Scientist: Let's take this minibinder one swap at a time. The target is a bacterial protein, the polymerase nucleotidyl transferase domain-containing protein, possibly just one domain of it.
Target sequence: MDKAKIETILKELKERLTEIYGEDLIEIVLYGSYARGEASEDSDIDIFVLLKKVKNPFKERQKFAQIVWELSLKNDIVISALPVEYEQFQNKSLPIFCQAREEGVMI
Starting binder sequence: NDKLEELIEIIFELARIVAEDSDDEILAQFVFQVIEAVEVSNKNDDDDNEEKVFKLLIRWIRKLFRKIKESPNANIDWDKIKEAEDKLDAVDQ

The two are predicted to dock like this:
Amino acid sequence: MDKAKIETILKELKERLTEIYGEDLIEIVLYGSYARGEASEDSDIDIFVLLKKVKNPFKERQKFAQIVWELSLKNDIVISALPVEYEQFQNKSLPIFCQAREEGVMI
Amino acid sequence: NDKLEELIEIIFELARIVAEDSDDEILAQFVFQVIEAVEVSNKNDDDDNEEKVFKLLIRWIRKLFRKIKESPNANIDWDKIKEAEDKLDAVDQ
Repeated sequence: MDKAKIETILKELKERLTEIYGEDLIEIVLYGSYARGEASEDSDIDIFVLLKKVKNPFKERQKFAQIVWELSLKNDIVISALPVEYEQFQNKSLPIFCQAREEGVMI
Repeated sequence: NDKLEELIEIIFELARIVAEDSDDEILAQFVFQVIEAVEVSNKNDDDDNEEKVFKLLIRWIRKLFRKIKESPNANIDWDKIKEAEDKLDAVDQ
């Protein structure tokens, strides 16, 4: 999928997440192959949804699961959107967070 | 239907392997993400979209296989992973 179409998808996703979260939405971080410029035809869109607070990631994801599914189906691409508390994303040394901080693209 | 039930069985088998063999919290979130995709697809399914939905769910499950393979978890039962992937390949035909 080309870069212009990915940018259109991410803009729509950000608009809809902003409708849900308002100011609680701190940042959307694109990571993985699209962030690295290494994406292929079968590559996923990988994002972290950085929120002020996330007590239970499973329940938090339920708030936007429908939106992610709709965009995935509409555009025939897997969109992986994981909610993460902003402070934990900044402070934890998990390899996936470190990679996203180094290589990620803020949307 | 029978094809969707086969996908659900594969997903729960992967969930069980991850829960038993891994303490990777992010990997667990990927598992739950796939389970949620199935749940949402069932509630909002349109007859005209059945083939698109089915193929998209297969891509979600293949993503989960990739994340499991990328995990540095030495305790994963790779024979069971391979068996589950063979089941997915059979369903994907």

Scientist: Where does the binder sit?

Colleague: Its helices 2 and 3 lie against a mixed surface. The target offers a helix with Arg61, Ala65, Trp69 and Leu73, a strand with Ser80, Ala81 and Leu82, a greasy patch at Ile96 and Phe97, and acidic residues Asp44, Asp46 and Asp76. Nothing here has been tested at the bench: the structures and every effect on binding are a model's predictions.

Scientist: The first design pairs F32Y with S41N, both on helix 2. True or false: it would cost the binder some of its binding?

Colleague: False; predicted binding is retained, with no gain, so the baseline stays. Phe32 rests on the target's Phe58, and Tyr32 does too. Ser41 touches the target's Trp69, as does Asn41. Tyrosine keeps the aromatic ring, which probably explains why so little changes there.

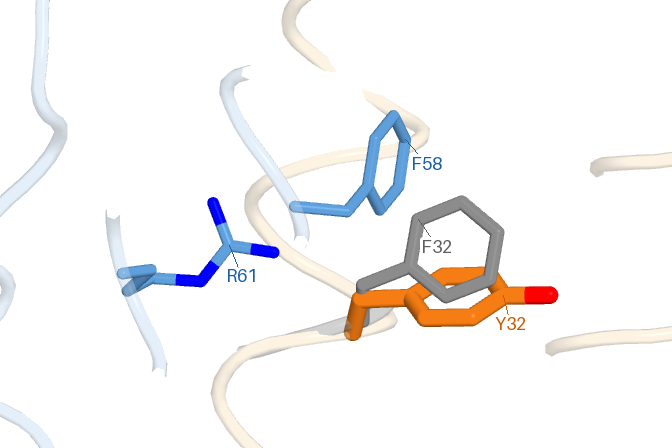
Close-up of F32Y, with the old side chain in gray, the new one in orange, and the target's Phe58 and Arg61 in blue. Dashes in these pictures mark polar contacts in a single prediction; the text counts only contacts that most of the models share.

Scientist: Next, Q33V on helix 2 together with R59E on helix 3. What is the impact on binding strength?

Colleague: It decreases, by the model's estimate, and the baseline stands. Gln33 hydrogen-bonds to the target's Ser80 and to the backbone of Ala81; Val33 keeps only contact with Arg61. Arg59 has a salt bridge with the target's Asp76, and Glu59 loses it. Valine can't hydrogen-bond through its side chain, and glutamate repels aspartate, so either swap could be to blame. The pair doesn't say which.

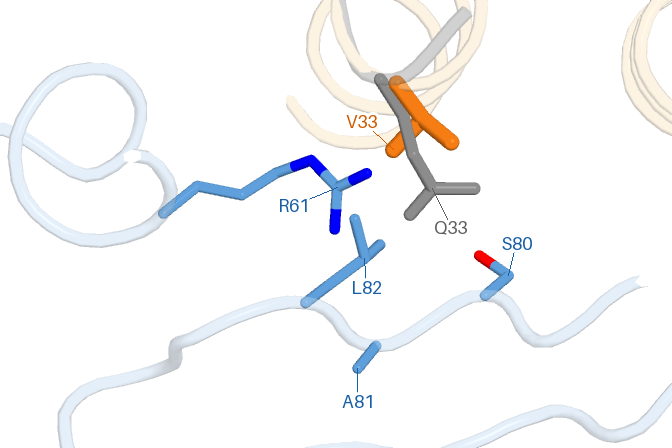
Close-up of Q33V, with the target's Arg61, Ser80, Ala81 and Leu82.

Scientist: Now I26E with Q33R, both on helix 2. Does the binder become less sticky toward the target?

Colleague: Yes, much less sticky in the prediction, so it isn't carried forward. Ile26 sits in the greasy patch of Leu94, Ile96 and Phe97, and Gln33 lies beside Arg61. With both swapped, the model no longer places either residue with confidence. A charge among hydrophobic residues and an arginine facing an arginine both look unfavorable, but their shares can't be separated.

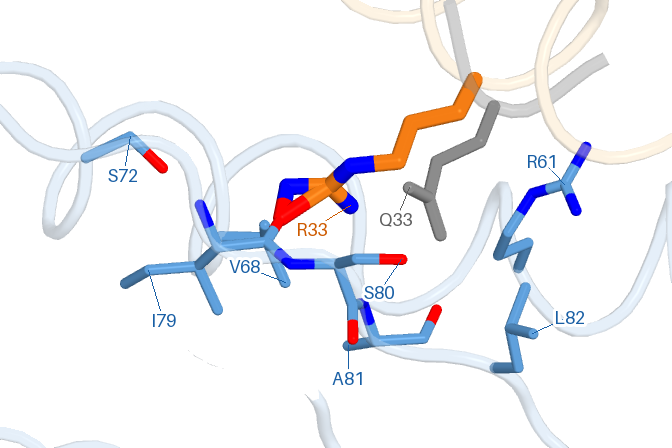
Close-up of Q33R, with the target's Arg61, Val68, Ser72, Ile79, Ser80, Ala81 and Leu82.

Scientist: Back to position 32, with F32H alone. True or false: it would cost some binding?

Colleague: False; binding is expected to hold level, and the baseline is unchanged. His32 still rests on the target's Phe58, as Phe32 does. Histidine is also aromatic, so it can plausibly stand in for phenylalanine or tyrosine here.

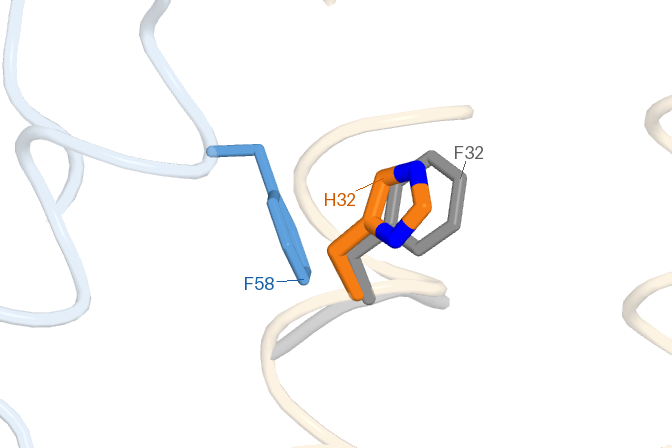
Close-up of F32H, with the target's Phe58.

Scientist: Then Q29N, also on helix 2. How does it affect binding strength?

Colleague: Predicted strength goes down, and the baseline stays. Gln29 lies against the target's Pro57 and Leu82, whereas Asn29 has only marginal contact with them and with Arg61. Neighboring Phe30 also loses its contact with Ile96. Asparagine has the same amide on a shorter side chain, so lost reach is the likely reason.

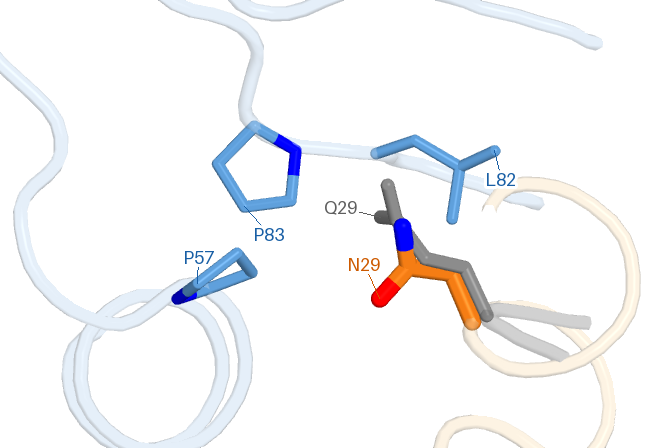
Close-up of Q29N, with the target's Pro57, Leu82 and Pro83.

Scientist: On helix 3, K63I. Lys63 has salt bridges with the target's Asp44 and Asp46. Does losing them make the binder less sticky?

Colleague: No, the model has it stickier, and this design becomes the baseline. Ile63 gives up both salt bridges but still touches Asp44 and adds contact with Val78, a hydrophobic partner that suits it. Meanwhile the binder's Lys67 picks up a salt bridge with Asp44, so that acidic residue still has a positive partner. That may soften the loss, though the contacts alone don't fully account for the gain.

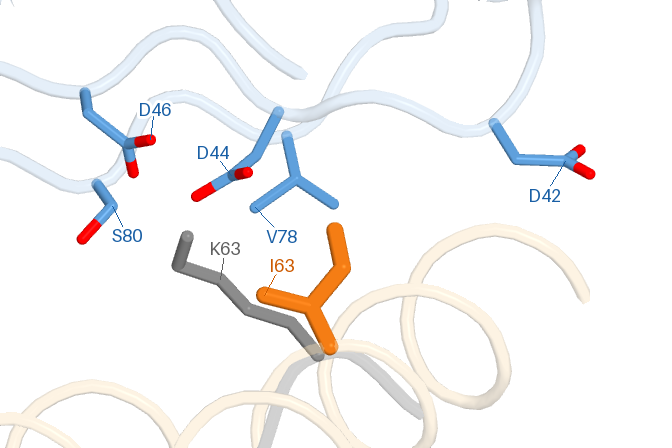
Close-up of K63I, with the target's Asp42, Asp44, Asp46, Val78 and Ser80.

Scientist: On that new baseline, F32H returns, now joined by Q33E. True or false: binding suffers?

Colleague: False; it is predicted to gain binding, and the pair is carried forward. His32 stays on Phe58. Glu33 forms a salt bridge with the target's Arg61, keeps its hydrogen bonds to Ser80 and the backbone of Ala81, and adds contact with Leu82. A negative side chain opposite Arg61 is a sensible reason. F32H alone was neutral on the earlier baseline, which points toward Q33E, but Q33E hasn't been tried by itself.

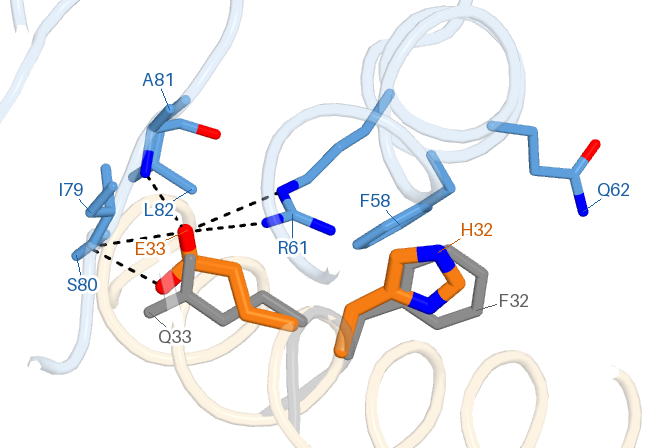
Close-up of F32H and Q33E, with the target's Phe58, Arg61, Gln62, Ile79, Ser80, Ala81 and Leu82.

Scientist: What does I35V, on helix 2, do to binding strength?

Colleague: Nothing noticeable, according to the prediction, so the baseline remains. Neither Ile35 nor Val35 has a steady contact with the target. Trimming one hydrophobic side chain to a slightly smaller one, away from the interface, would be expected to matter little.

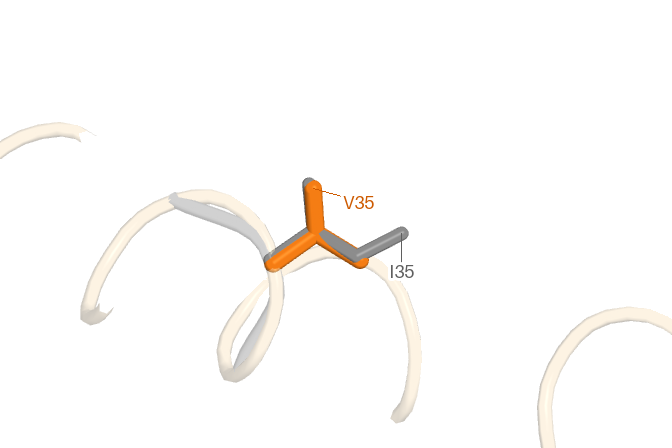
Close-up of I35V, with no target residue close enough to be drawn.

Scientist: And S41A on helix 2 with F54I on helix 3: is the binder less sticky?

Colleague: No, about equally sticky in the model, and the baseline stays put. Ala41 touches the target's Trp69 just as Ser41 does, while position 54 has no steady target contact before or after. Serine, asparagine and now alanine have all kept the Trp69 contact, so position 41 seems undemanding.

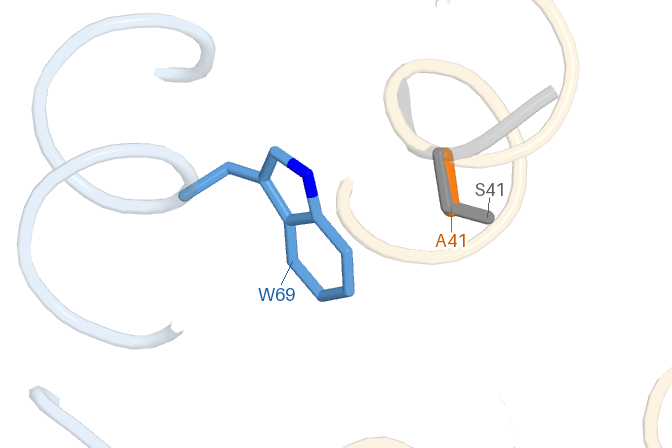
Close-up of S41A, with the target's Trp69.

Scientist: E36D shortens an acidic side chain on helix 2. True or false: that costs binding?

Colleague: False; binding is predicted to be retained, without improvement, and the baseline is kept. Glu36 has a salt bridge with the target's Arg61, contact with Ala65 and a hydrogen bond to the backbone of Gln62. Asp36 loses the hydrogen bond but keeps the salt bridge and Ala65. Keeping the negative charge by Arg61 probably matters most.

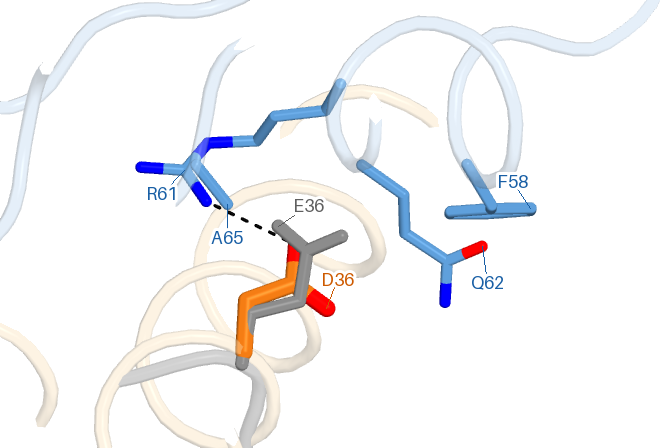
Close-up of E36D, with the target's Phe58, Arg61, Gln62 and Ala65.

Scientist: F30K and V40I come together on helix 2. What happens to binding strength?

Colleague: It is essentially unaffected in the prediction, and the baseline doesn't move. Phe30 covers the target's Leu82 and Ile96. Lys30 gives up Ile96 but gains a salt bridge with Asp46 and hydrogen bonds to Tyr31 and Ser80. Ile40 keeps all of Val40's contacts: Ala65, Gln66 and Trp69. At position 30, new polar contacts may be offsetting lost hydrophobic ones.

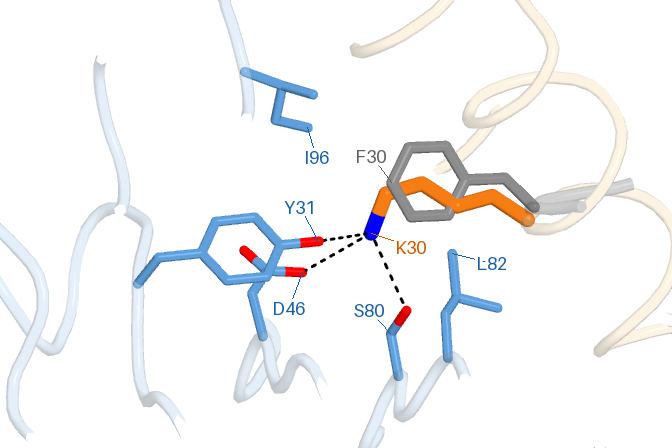
Close-up of F30K, with the target's Tyr31, Asp46, Ser80, Leu82 and Ile96.

Scientist: F30L on helix 2 goes with W60T on helix 3. Does the binder get less sticky?

Colleague: No, the model rates it about as sticky, so the baseline holds. Leu30 keeps Leu82 but loses Ile96; Thr60 keeps Val78 but loses Trp69. Both new side chains are smaller, so the lost contacts make sense. Why they cost nothing overall, the contacts don't show.

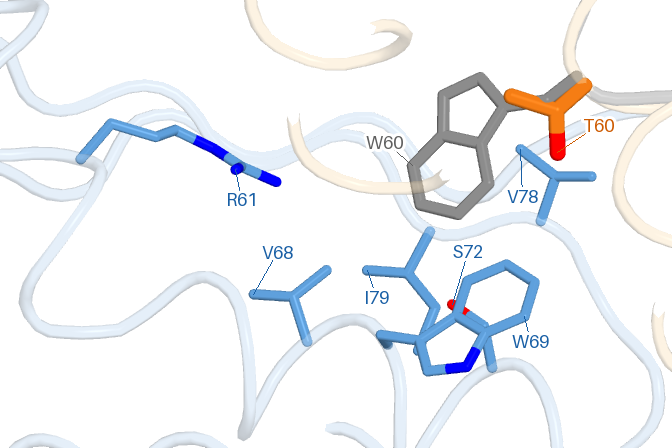
Close-up of W60T, with the target's Arg61, Val68, Trp69, Ser72, Val78 and Ile79.

Scientist: With W60T alone, then, true or false: binding drops?

Colleague: False again; the model sees binding retained, and the baseline is unchanged. As before, Thr60 touches Val78 and not Trp69. So Trp60 seems dispensable despite its size, perhaps because several other binder residues already cover Trp69.

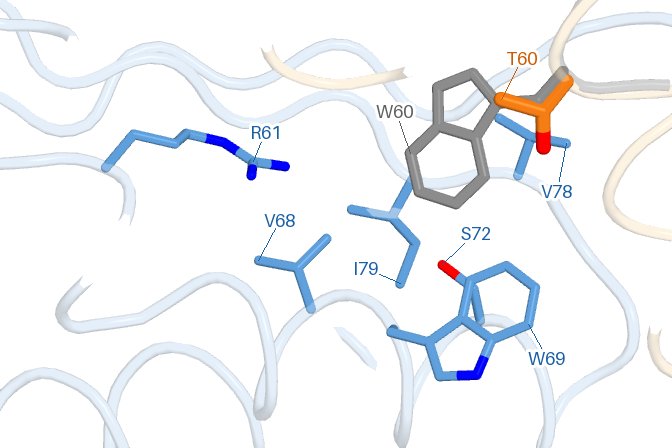
Close-up of W60T as a single swap, with the target's Arg61, Val68, Trp69, Ser72, Val78 and Ile79.

Scientist: Position 32 is histidine now. What does H32V do to binding strength?

Colleague: It leaves predicted strength about where it was, and the baseline keeps His32. Val32 still touches Phe58, although neighboring Glu33 loses its contact with Leu82. Valine isn't aromatic, so a ring doesn't appear to be essential here; some contact with Phe58 may be enough.

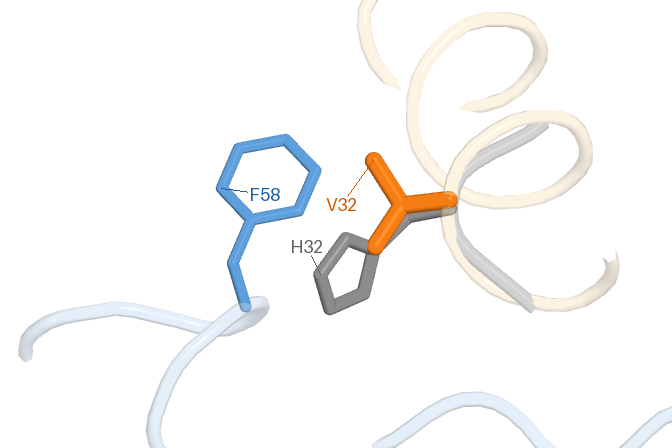
Close-up of H32V, with the target's Phe58.

Scientist: K52R and R59K trade one basic residue for another on helix 3. Any less sticky?

Colleague: No, equally sticky as far as the model can tell, and the baseline stays. Arg52 keeps the hydrogen bond to the backbone of the target's Leu73 and the contact with its side chain. Lys59 keeps the hydrogen bond to the backbone of Asp76 and adds contact with Val78. The positive charge is preserved at both positions, which fits the flat result.

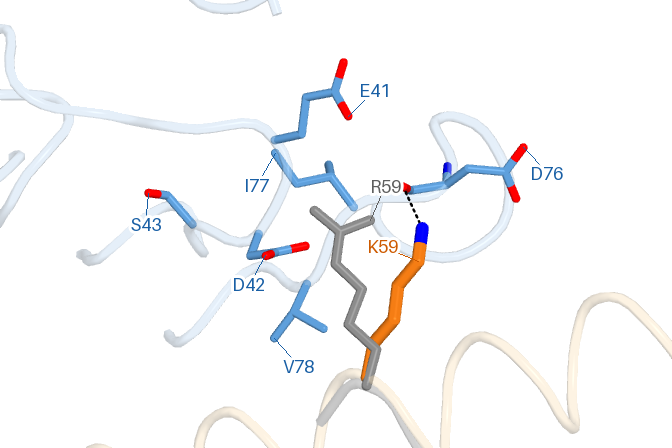
Close-up of R59K, with the target's Glu41, Asp42, Ser43, Asp76, Ile77 and Val78.

Scientist: Now two large aromatics on helix 2, Q29W and E33F. True or false: they cost binding?

Colleague: True, and the predicted loss is large; the baseline survives. Trp29 keeps Gln29's contacts with Pro57, Phe58 and Leu82. Phe33 still touches Arg61 and Leu82 but loses the salt bridge with Arg61 and the hydrogen bonds to Ser80 and Ala81. Phenylalanine can't replace that charge, a likely part of the loss, though Q29W may contribute.

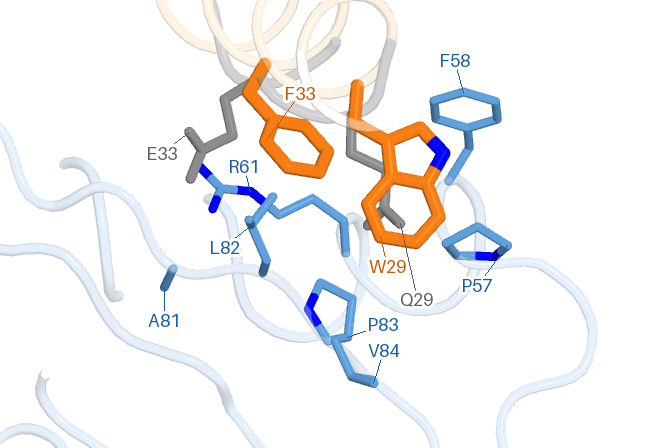
Close-up of Q29W and E33F, with the target's Pro57, Phe58, Arg61, Ala81, Leu82, Pro83 and Val84.

Scientist: So which design comes out on top?

Colleague: The one carrying K63I, F32H and Q33E, which is predicted to bind far better than the start.
Final binder sequence: NDKLEELIEIIFELARIVAEDSDDEILAQFVHEVIEAVEVSNKNDDDDNEEKVFKLLIRWIRILFRKIKESPNANIDWDKIKEAEDKLDAVDQ

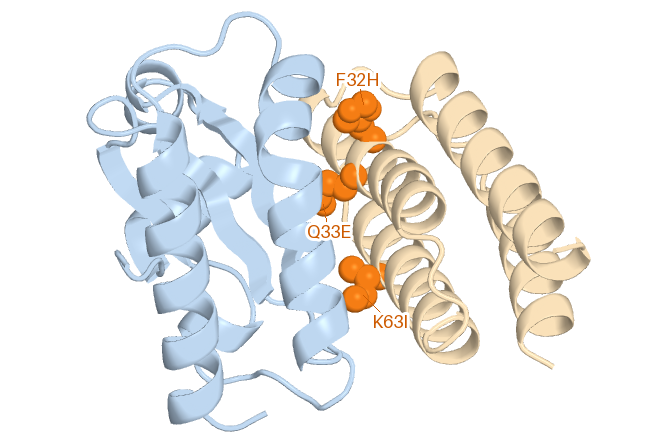
The whole final complex, with the target in pale blue, the binder in pale orange, and the side chains that differ from the start as orange spheres.

Scientist: What does this target want from a binder?

Colleague: The predictions favor acidic side chains facing Arg61. Glutamate at 33 looks best, while valine, arginine and phenylalanine there all came in losing pairs. At 36, glutamate or aspartate serves. Position 29 wants glutamine's reach, since asparagine alone is worse; tryptophan is doubtful, having been tried only alongside E33F.

On helix 3, isoleucine at 63 suits Val78, while Lys67 can answer Asp44 and Asp46. Keep 52 and 59 basic, near Leu73 and Asp76; glutamate at 59 is suspect, though it was tried only with Q33V. Ile26 belongs with Ile96 and Phe97, and a charge there looks risky, with the same caution about pairing.

Trp69 is covered by small or hydrophobic residues, including Ala37, Val40, Val53 and Leu57; isoleucine also fits at 40, and 41 is tolerant. Positions 30, 32 and 60 accept quite different side chains, so they offer freedom more than obvious gains. Above all, avoid placing a positive charge against Arg61 or giving up the polar contacts with Ser80 and Ala81.